# Mutating a minibinder against a DUF6869 protein

Our target is a DUF6869 domain-containing protein from the PVC group.

Target sequence: MENANQIKKVSTLVDAWFAGEHTMFDSCTEEPEIAWQAILEISQRDLTDEQRALLAGGPLETLLSWHGGSFIDRVVDEAKRSPRFRHLLGGVWRQDMPEEIWERIIKLRKDVW

Starting binder: MSKQEVKELKVELYGLMDQVPTSNDPQELAELREKILEILEKLSEVNVGVLRWVAEKLVKEAEERVANQ

Structure prediction before any mutation:
């Protein structure tokens, strides 16, 4: 039941994102595991440069600002596995991230855009 | 600025940007542009390069669309 509920929440959040609804920001802070899965799903789609920038500078940056310590290992792993995710990180800026989190992100970023 | 304030400004910014592609009124578009630029200025304390260029691109394209109707 919990896994089925999470799958539905992730699917709903992804659909909302593409429909131009921005409930993702609340998920990034309040349900970060759901938001992480939605960001991963969206990152694998064929995004325009604008859609990629909106995903990076909004949801992904917000997730890392609020919960970076909880997700940085997974961010590193995904960037190594997925060229699309690594490219996405190029749009993430430090904001107020602790230096150790930010240092790990910038080591992954070859293309800052 | 707190991370809560940054989040709230981004939510507002994204909501305004959603209205830009569907605006057909030059006055409404001018008001959206002004509000967007105000939010981007507030966010500049935390570095907003990628969001600035997306917002400017969307507004520029909408202004051109309306001007050509």
């Amino acid at each position: 039941m919990e896994n089925a509920n999470q799958i539905k929440k992730v699917s709903t959040l992804v659909d909302a994102w593409f429909a131009g609804e921005h409930t993702m920001f609340d998920s990034c802070t309040e349900e970060p595991e759901i938001a992480w899965q939605a960001i991963l799903e969206i990152s694998q789609r064929d995004l325009t440069d604008e859609q990629r920038a909106l995903l990076a500078g909004g949801p992904l940056e917000t997730l890392l600002s609020w919960h970076g310590g909880s997700f940085i290992d997974r961010v590193v792993d995904e960037a190594k596995r997925s060229p699309r995710f690594r490219h996405l990180l190029g749009g993430v800026w430090r904001q107020d991230m602790p230096e150790e989190i930010w240092e790990r992100i910038i080591k992954l970023r070859k293309d800052v855009w | 600025m707190s991370k809560q304030e940054v989040k709230e400004l981004k939510v507002e910014l994204y909501g305004l940007m959603d209205q830009v592609p569907t605006s057909n009124d030059p006055q409404e578009l001018a008001e959206l542009r002004e509000k967007i630029l105000e939010i981007l200025e507030k966010l500049s304390e935390v570095n907003v390069g990628v969001l600035r260029w997306v917002a400017e691109k969307l507004v520029k394209e909408a202004e051109e669309r309306v001007a050509n109707q």

Every structure and binding outcome here is computed, not measured.

## 1. Lys7Gln and Val54His

The predicted verdict on Lys7Gln with Val54His is sharply reduced binding. Lys7, on the binder's first helix, forms a salt bridge with target Asp26 and a hydrogen bond to target Thr29; glutamine makes neither. On the third helix, histidine gives up valine's contact with target Leu54. Either loss could matter, and the starting sequence remains our working design.

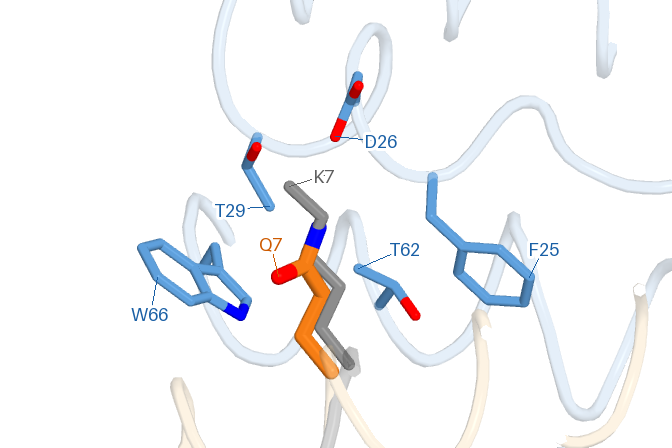
Lys7Gln beside target Phe25, Asp26 and Thr29, with the old side chain gray, the new one orange and target residues blue. Each close-up shows one of several predicted models, with close polar atoms joined by dashes; a bond that most other predictions lack is treated as absent in the text.

## 2. Lys3Asn and Val6Thr

Once Lys3Asn and Val6Thr are in the sequence, we expect about the same affinity. Asparagine loses lysine's salt bridge to target Asp96 but hydrogen-bonds there instead, and it preserves the bond to the backbone of target Ser65. Binder position 6 only grazes target Gln95 either way. A charge at position 3 appears optional, but we leave the working design alone.

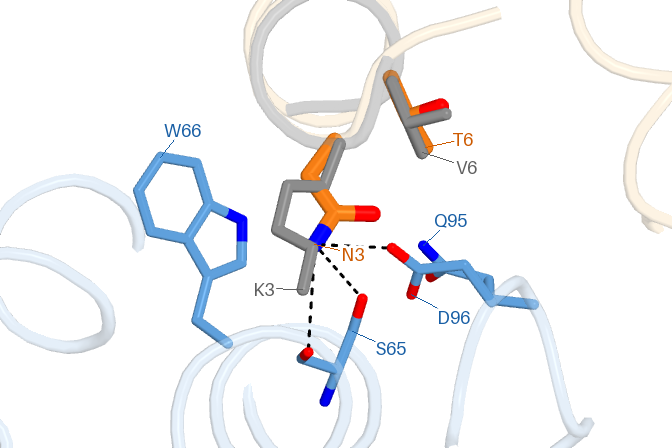
Lys3Asn and Val6Thr with target Ser65, Trp66, Gln95 and Asp96.

## 3. Asp18Ser and Leu43Ser

After Asp18Ser and Leu43Ser, modelled binding is essentially unchanged. Serine drops the hydrogen bond from binder Asp18 to target His22, while position 43, on the second helix, has no lasting target contact. That bond may be dispensable, or offset by a new one from binder Asn47 to the backbone of target Gly91. Neither mutation is kept.

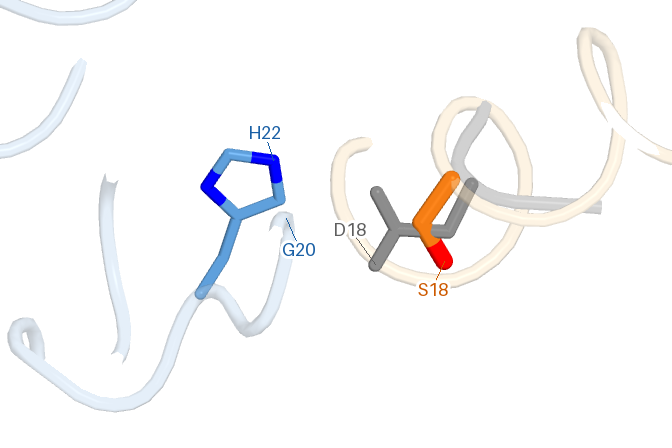
Asp18Ser near target Gly20 and His22.

## 4. Tyr14Phe and Asp18Ala

Tyr14Phe with Asp18Ala leaves predicted binding about where it is. Without tyrosine's hydroxyl, the binder loses hydrogen bonds to the target backbone at Leu54 and Gly58, yet the ring still lies against target His22, Phe25 and Leu54. Alanine also removes the bond to target His22. We infer that the ring matters more than these bonds, and continue without this mutant.

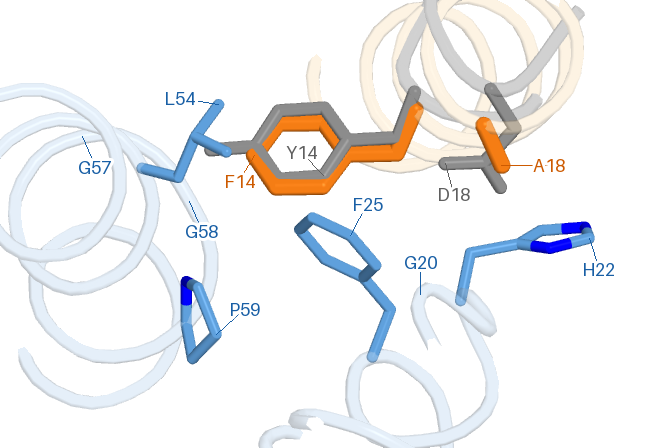
Tyr14Phe and Asp18Ala among target His22, Phe25, Leu54 and Gly58.

## 5. Asp18Glu and Val54Ser

For Asp18Glu with Val54Ser, the computed call is worse binding. The longer glutamate reaches target Glu21 and bonds to the backbone of target His22. Serine, though, loses valine's contact with target Leu54, plausibly because a hydroxyl is a poor partner for leucine. We cannot separate the two effects, and discard both mutations.

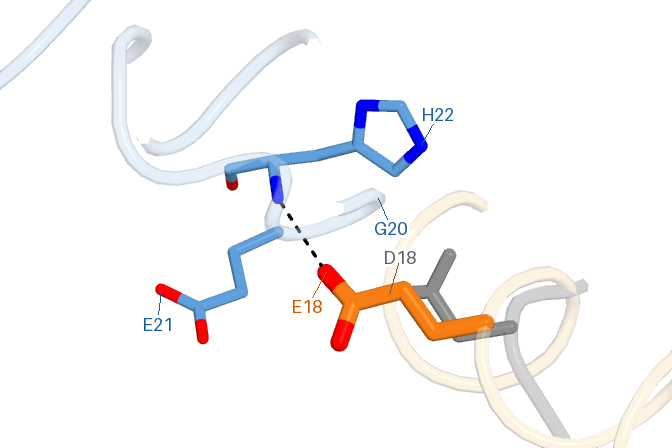
Asp18Glu alongside target Gly20, Glu21 and His22.

## 6. Val46Ile and Leu58Ile

The verdict on Val46Ile with Leu58Ile is improved predicted binding. In the loop before the binder's third helix, isoleucine rests against target Gln95, just as valine does. Position 58 has no steady contact with the target before or after. The contacts don't explain the gain, but both mutations enter the working design.

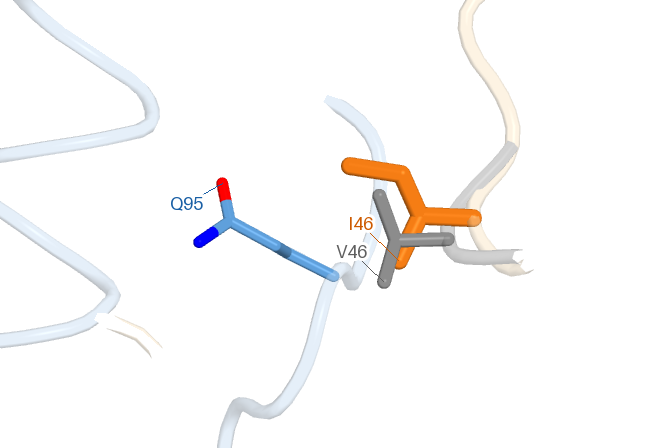
Val46Ile next to target Gln95.

## 7. Lys3Thr and Val11Trp

With Lys3Thr and Val11Trp in place, expected affinity is much lower. Threonine still touches target Trp66 but loses the links to target Ser65 and Asp96. Where binder Val11 meets only target Phe25, tryptophan also spreads over target His22, Thr23 and Asp26. More contact is thus no guarantee of a better prediction, and the working design stands.

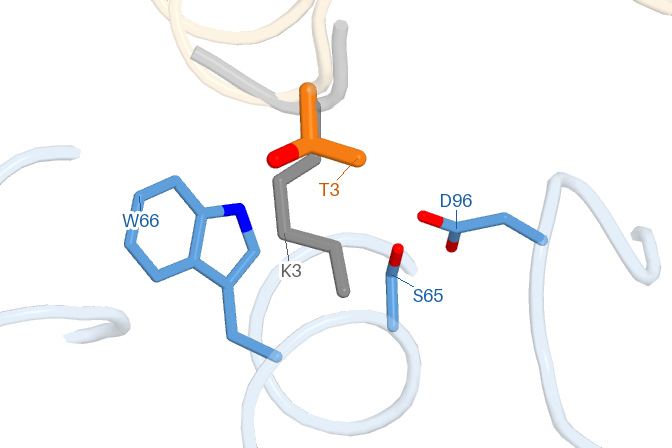
Lys3Thr with target Ser65, Trp66 and Asp96.

## 8. Lys3Val and Ile46Leu

Modelled binding after Lys3Val and Ile46Leu falls steeply. Valine sits against target Trp66 and Asp96, but its side chain offers neither a salt bridge nor the hydrogen bond to target Ser65. In the loop, leucine loses contact with target Gln95, hinting that side-chain branching matters there. We reject the pair.

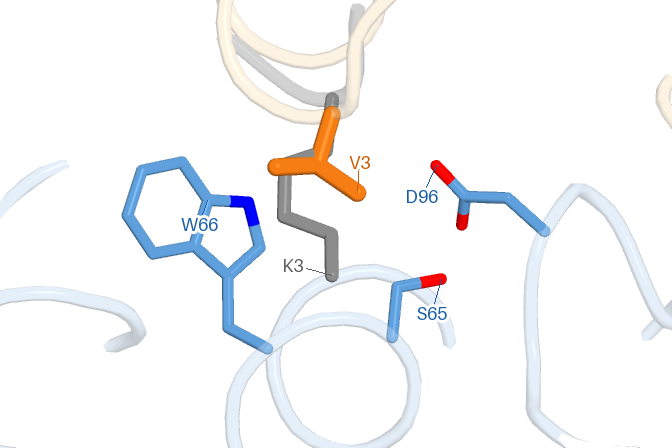
Lys3Val beside target Ser65, Trp66 and Asp96.

## 9. Gln4Glu and Lys57Ala

Together, Gln4Glu and Lys57Ala weaken predicted binding. Binder position 4 stays against target Trp66, whereas alanine removes the third helix's salt bridge to target Glu50. That looks the likelier cause, although both mutations make the binder more negative opposite a site rich in acidic residues. Neither goes forward.

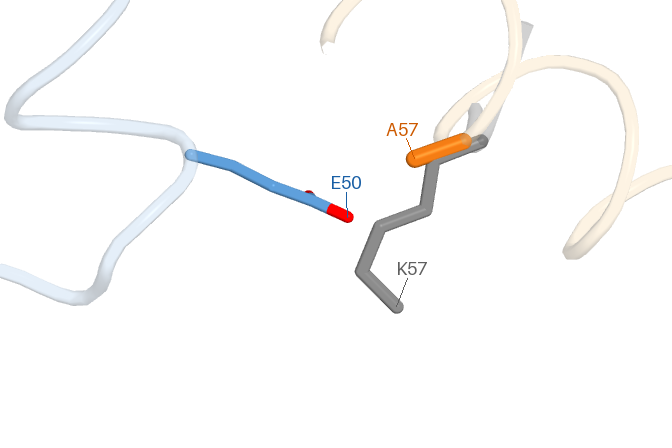
Lys57Ala opposite target Glu50.

## 10. Val6Ala and Tyr14His

The computed call on Val6Ala with Tyr14His is far worse binding. Alanine gives up only a glancing touch on target Gln95. Binder His14 gains a backbone hydrogen bond to target His22, but loses tyrosine's bonds and its contact with target Trp17 and Gly58. Since phenylalanine is tolerated, histidine may be too small or too polar. We keep the working design.

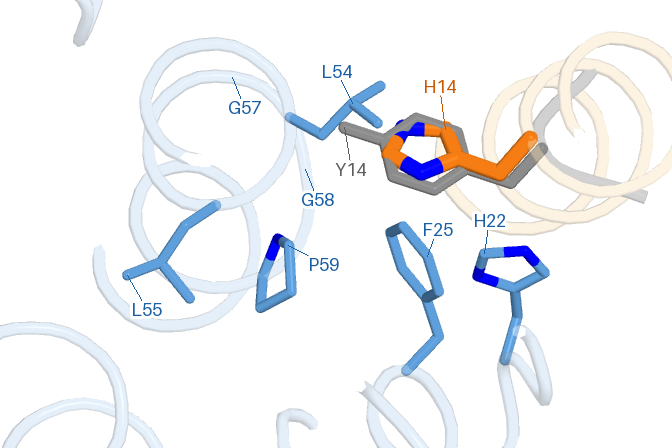
Tyr14His amid target His22, Phe25, Leu54 and Gly58.

## 11. Tyr14Ile and Asn47Ser

For Tyr14Ile with Asn47Ser, the modelled verdict is greatly reduced binding. Isoleucine meets target His22, Phe25 and Leu54 but, like histidine, misses target Gly58. Hydrophobicity alone may not replace a long, flat ring. Serine also loosens the binder loop's contact with target Trp93, so the blame may be shared. This mutant is set aside.

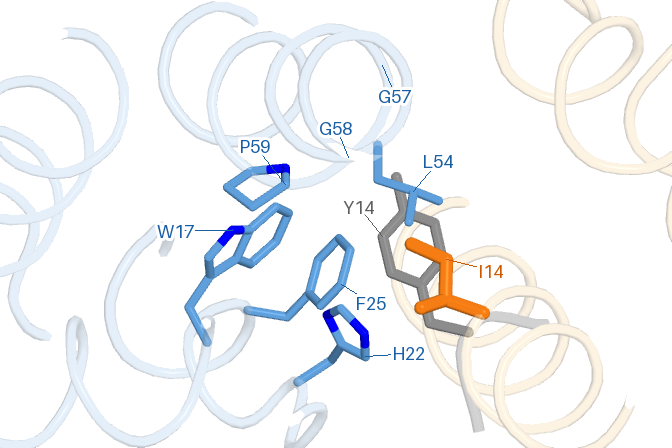
Tyr14Ile with target Trp17, His22, Phe25, Leu54 and Gly58.

## 12. Gln4Val and Lys10His

Once Gln4Val and Lys10His are introduced, predicted affinity is far lower. Valine preserves the contact with target Trp66. Binder Lys10, however, makes a salt bridge to target Glu61 and hydrogen bonds to target Gln95 and the backbone of target Gly57. Histidine keeps only the contact with target Phe25, probably because it is shorter and mostly uncharged. We take neither mutation.

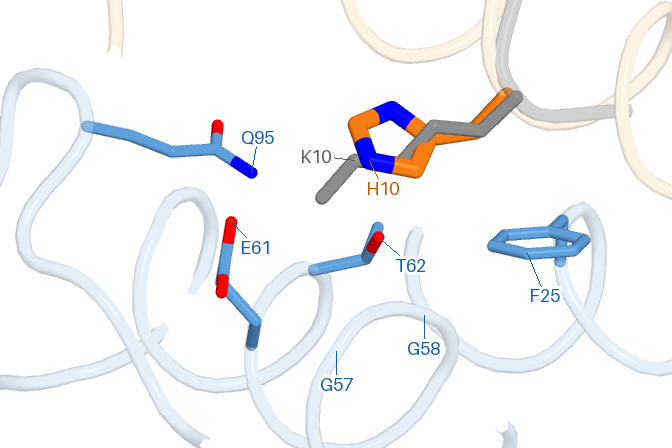
Lys10His among target Phe25, Gly57, Glu61 and Gln95.

## 13. Asn47Gly and Val50Ser

After Asn47Gly and Val50Ser, computed binding is reduced. Glycine has no side chain to lay against target Trp93, and neighboring binder Ile46 loses target Gln95. Serine gains a hydrogen bond to the backbone of target Gly91 but surrenders valine's contacts with target Ala53 and Trp113. The new bond apparently cannot cover these losses, so the working design stays.

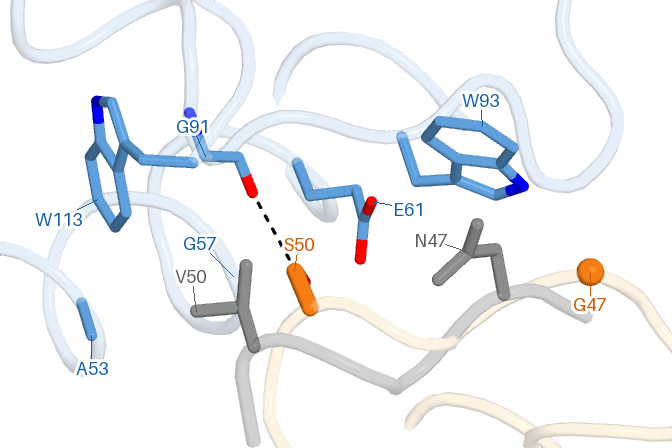
Val50Ser and Asn47Gly near target Ala53, Gly91, Trp93 and Trp113.

## 14. Lys3Arg and Lys57His

Lys3Arg with Lys57His leaves expected binding roughly unchanged. Arginine lacks the salt bridge to target Asp96 but, like asparagine, retains the bond to the backbone of target Ser65. Histidine replaces the salt bridge to target Glu50 with a hydrogen bond. Hydrogen bonding may suffice at both positions, though we do not adopt the pair.

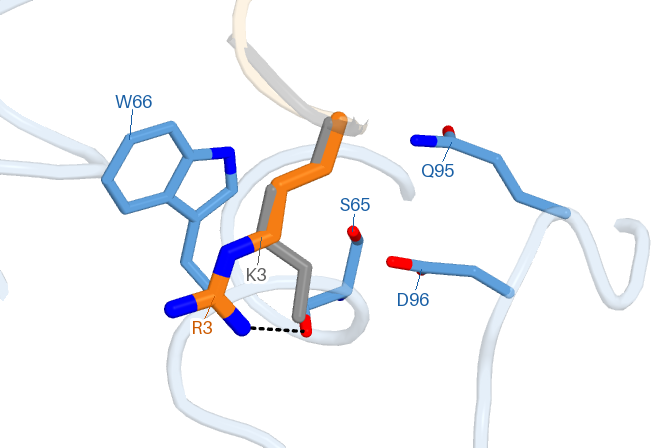
Lys3Arg with target Ser65, Trp66, Gln95 and Asp96.

## 15. Met17Phe and Asn47Ala

For Met17Phe with Asn47Ala, the predicted call is much worse binding. Phenylalanine touches target Leu54 as methionine does, though it is bulkier and stiffer. Alanine loses target Trp93, and binder Val54 loses target Glu50. Shortening Asn47 again accompanies a decline, but never as a lone mutation. We pass over this mutant.

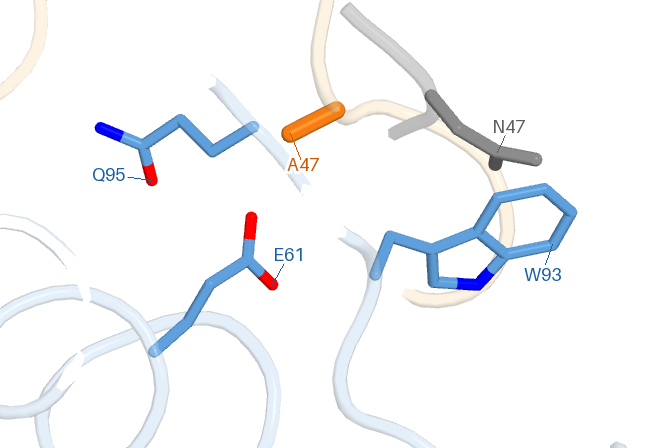
Asn47Ala near target Glu61, Trp93 and Gln95.

## 16. Asp18Glu and Val50Leu

The computed verdict on Asp18Glu with Val50Leu is a large loss of binding. This time glutamate makes no bond to target His22. Leucine, despite being larger than valine, loses target Trp113 and merely brushes target Ala53 and Gly91, suggesting that shape counts here. The working design is unchanged.

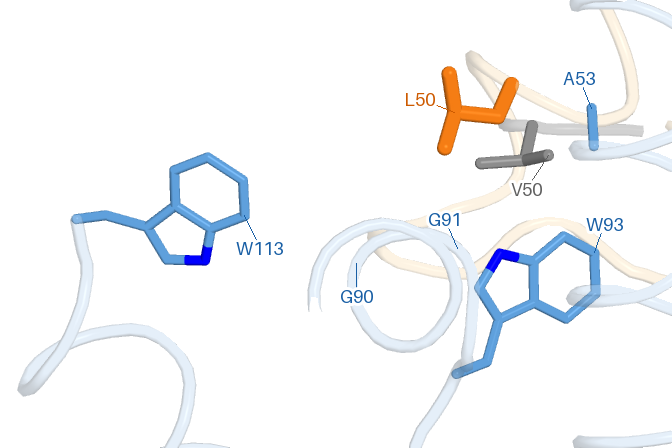
Val50Leu beside target Ala53, Gly91 and Trp113.

## 17. Lys10Asn and Asp18Glu

With Lys10Asn and Asp18Glu in the sequence, modelled affinity is much lower. Asparagine, like histidine, stays against target Phe25 but loses the polar links to target Gly57, Glu61 and Gln95. Glutamate again misses the bond to target His22. The repeated pattern points to lysine's reach and charge, and we drop both mutations.

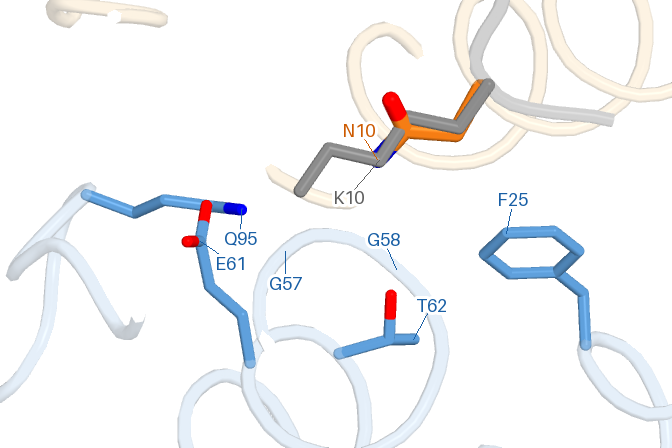
Lys10Asn with target Phe25, Gly57, Glu61 and Gln95.

## 18. Val11Thr and Val54Ala

Val11Thr with Val54Ala strengthens predicted binding. Threonine only skims target Phe25, while alanine lets go of target Glu50 but holds target Leu54, which histidine and serine both lose. Binder Leu51 now reaches target Leu54 too, and binder Ile58 meets target Glu50. A small nonpolar residue may let the third helix settle closer, though threonine could also contribute. Both mutations join the working design.

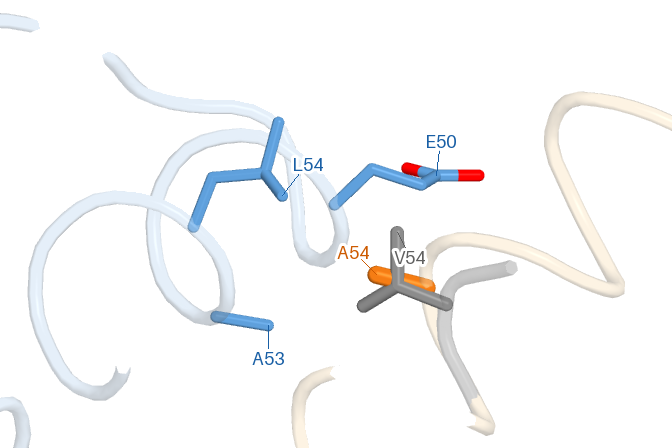
Val54Ala beside target Glu50, Ala53 and Leu54.

## What this target wants from a binder

Our best design carries Val11Thr, Val46Ile, Val54Ala and Leu58Ile. It is predicted to bind far better than the start, with a confidently modelled interface.

Final sequence: MSKQEVKELKTELYGLMDQVPTSNDPQELAELREKILEILEKLSEINVGVLRWAAEKIVKEAEERVANQ

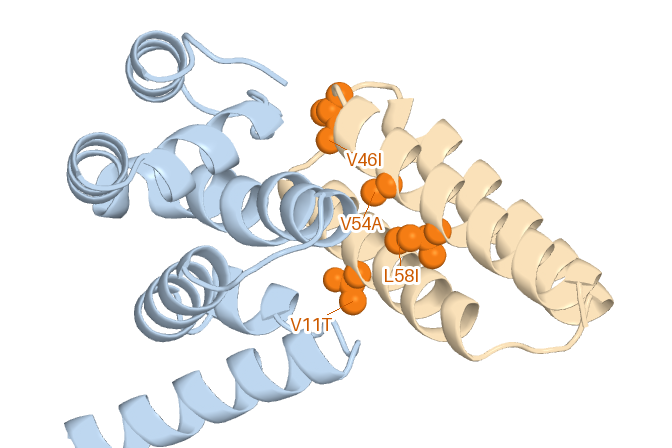
The final complex, with the target pale blue, the binder pale orange and side chains that differ from the start as orange spheres.

Because the mutations come in pairs, preferences at single positions are inferences. On the binder's first helix, the predictions favor lysines at 7 and 10, reaching target Asp26 and Glu61, and tyrosine or phenylalanine at 14, spanning target Phe25, Leu54 and Gly58. Position 3 does best with a hydrogen-bond donor that reaches the backbone of target Ser65. Position 11 accepts valine or threonine, and position 18 tolerates small replacements.

In the binder's loop and third helix, the predictions favor isoleucines at 46 and 58, asparagine at 47 against target Trp93, and valine at 50 against target Trp113. They also favor a small nonpolar side chain at 54 and a polar partner for target Glu50 at 57.

They argue against shortening binder Lys7, Lys10 or Asn47, putting histidine or isoleucine at 14, or placing polar side chains at 50 and 54. Extra bulk deserves caution too: tryptophan at 11, phenylalanine at 17, glutamate at 18 and leucine at 50 appear only in mutants with weaker predicted binding.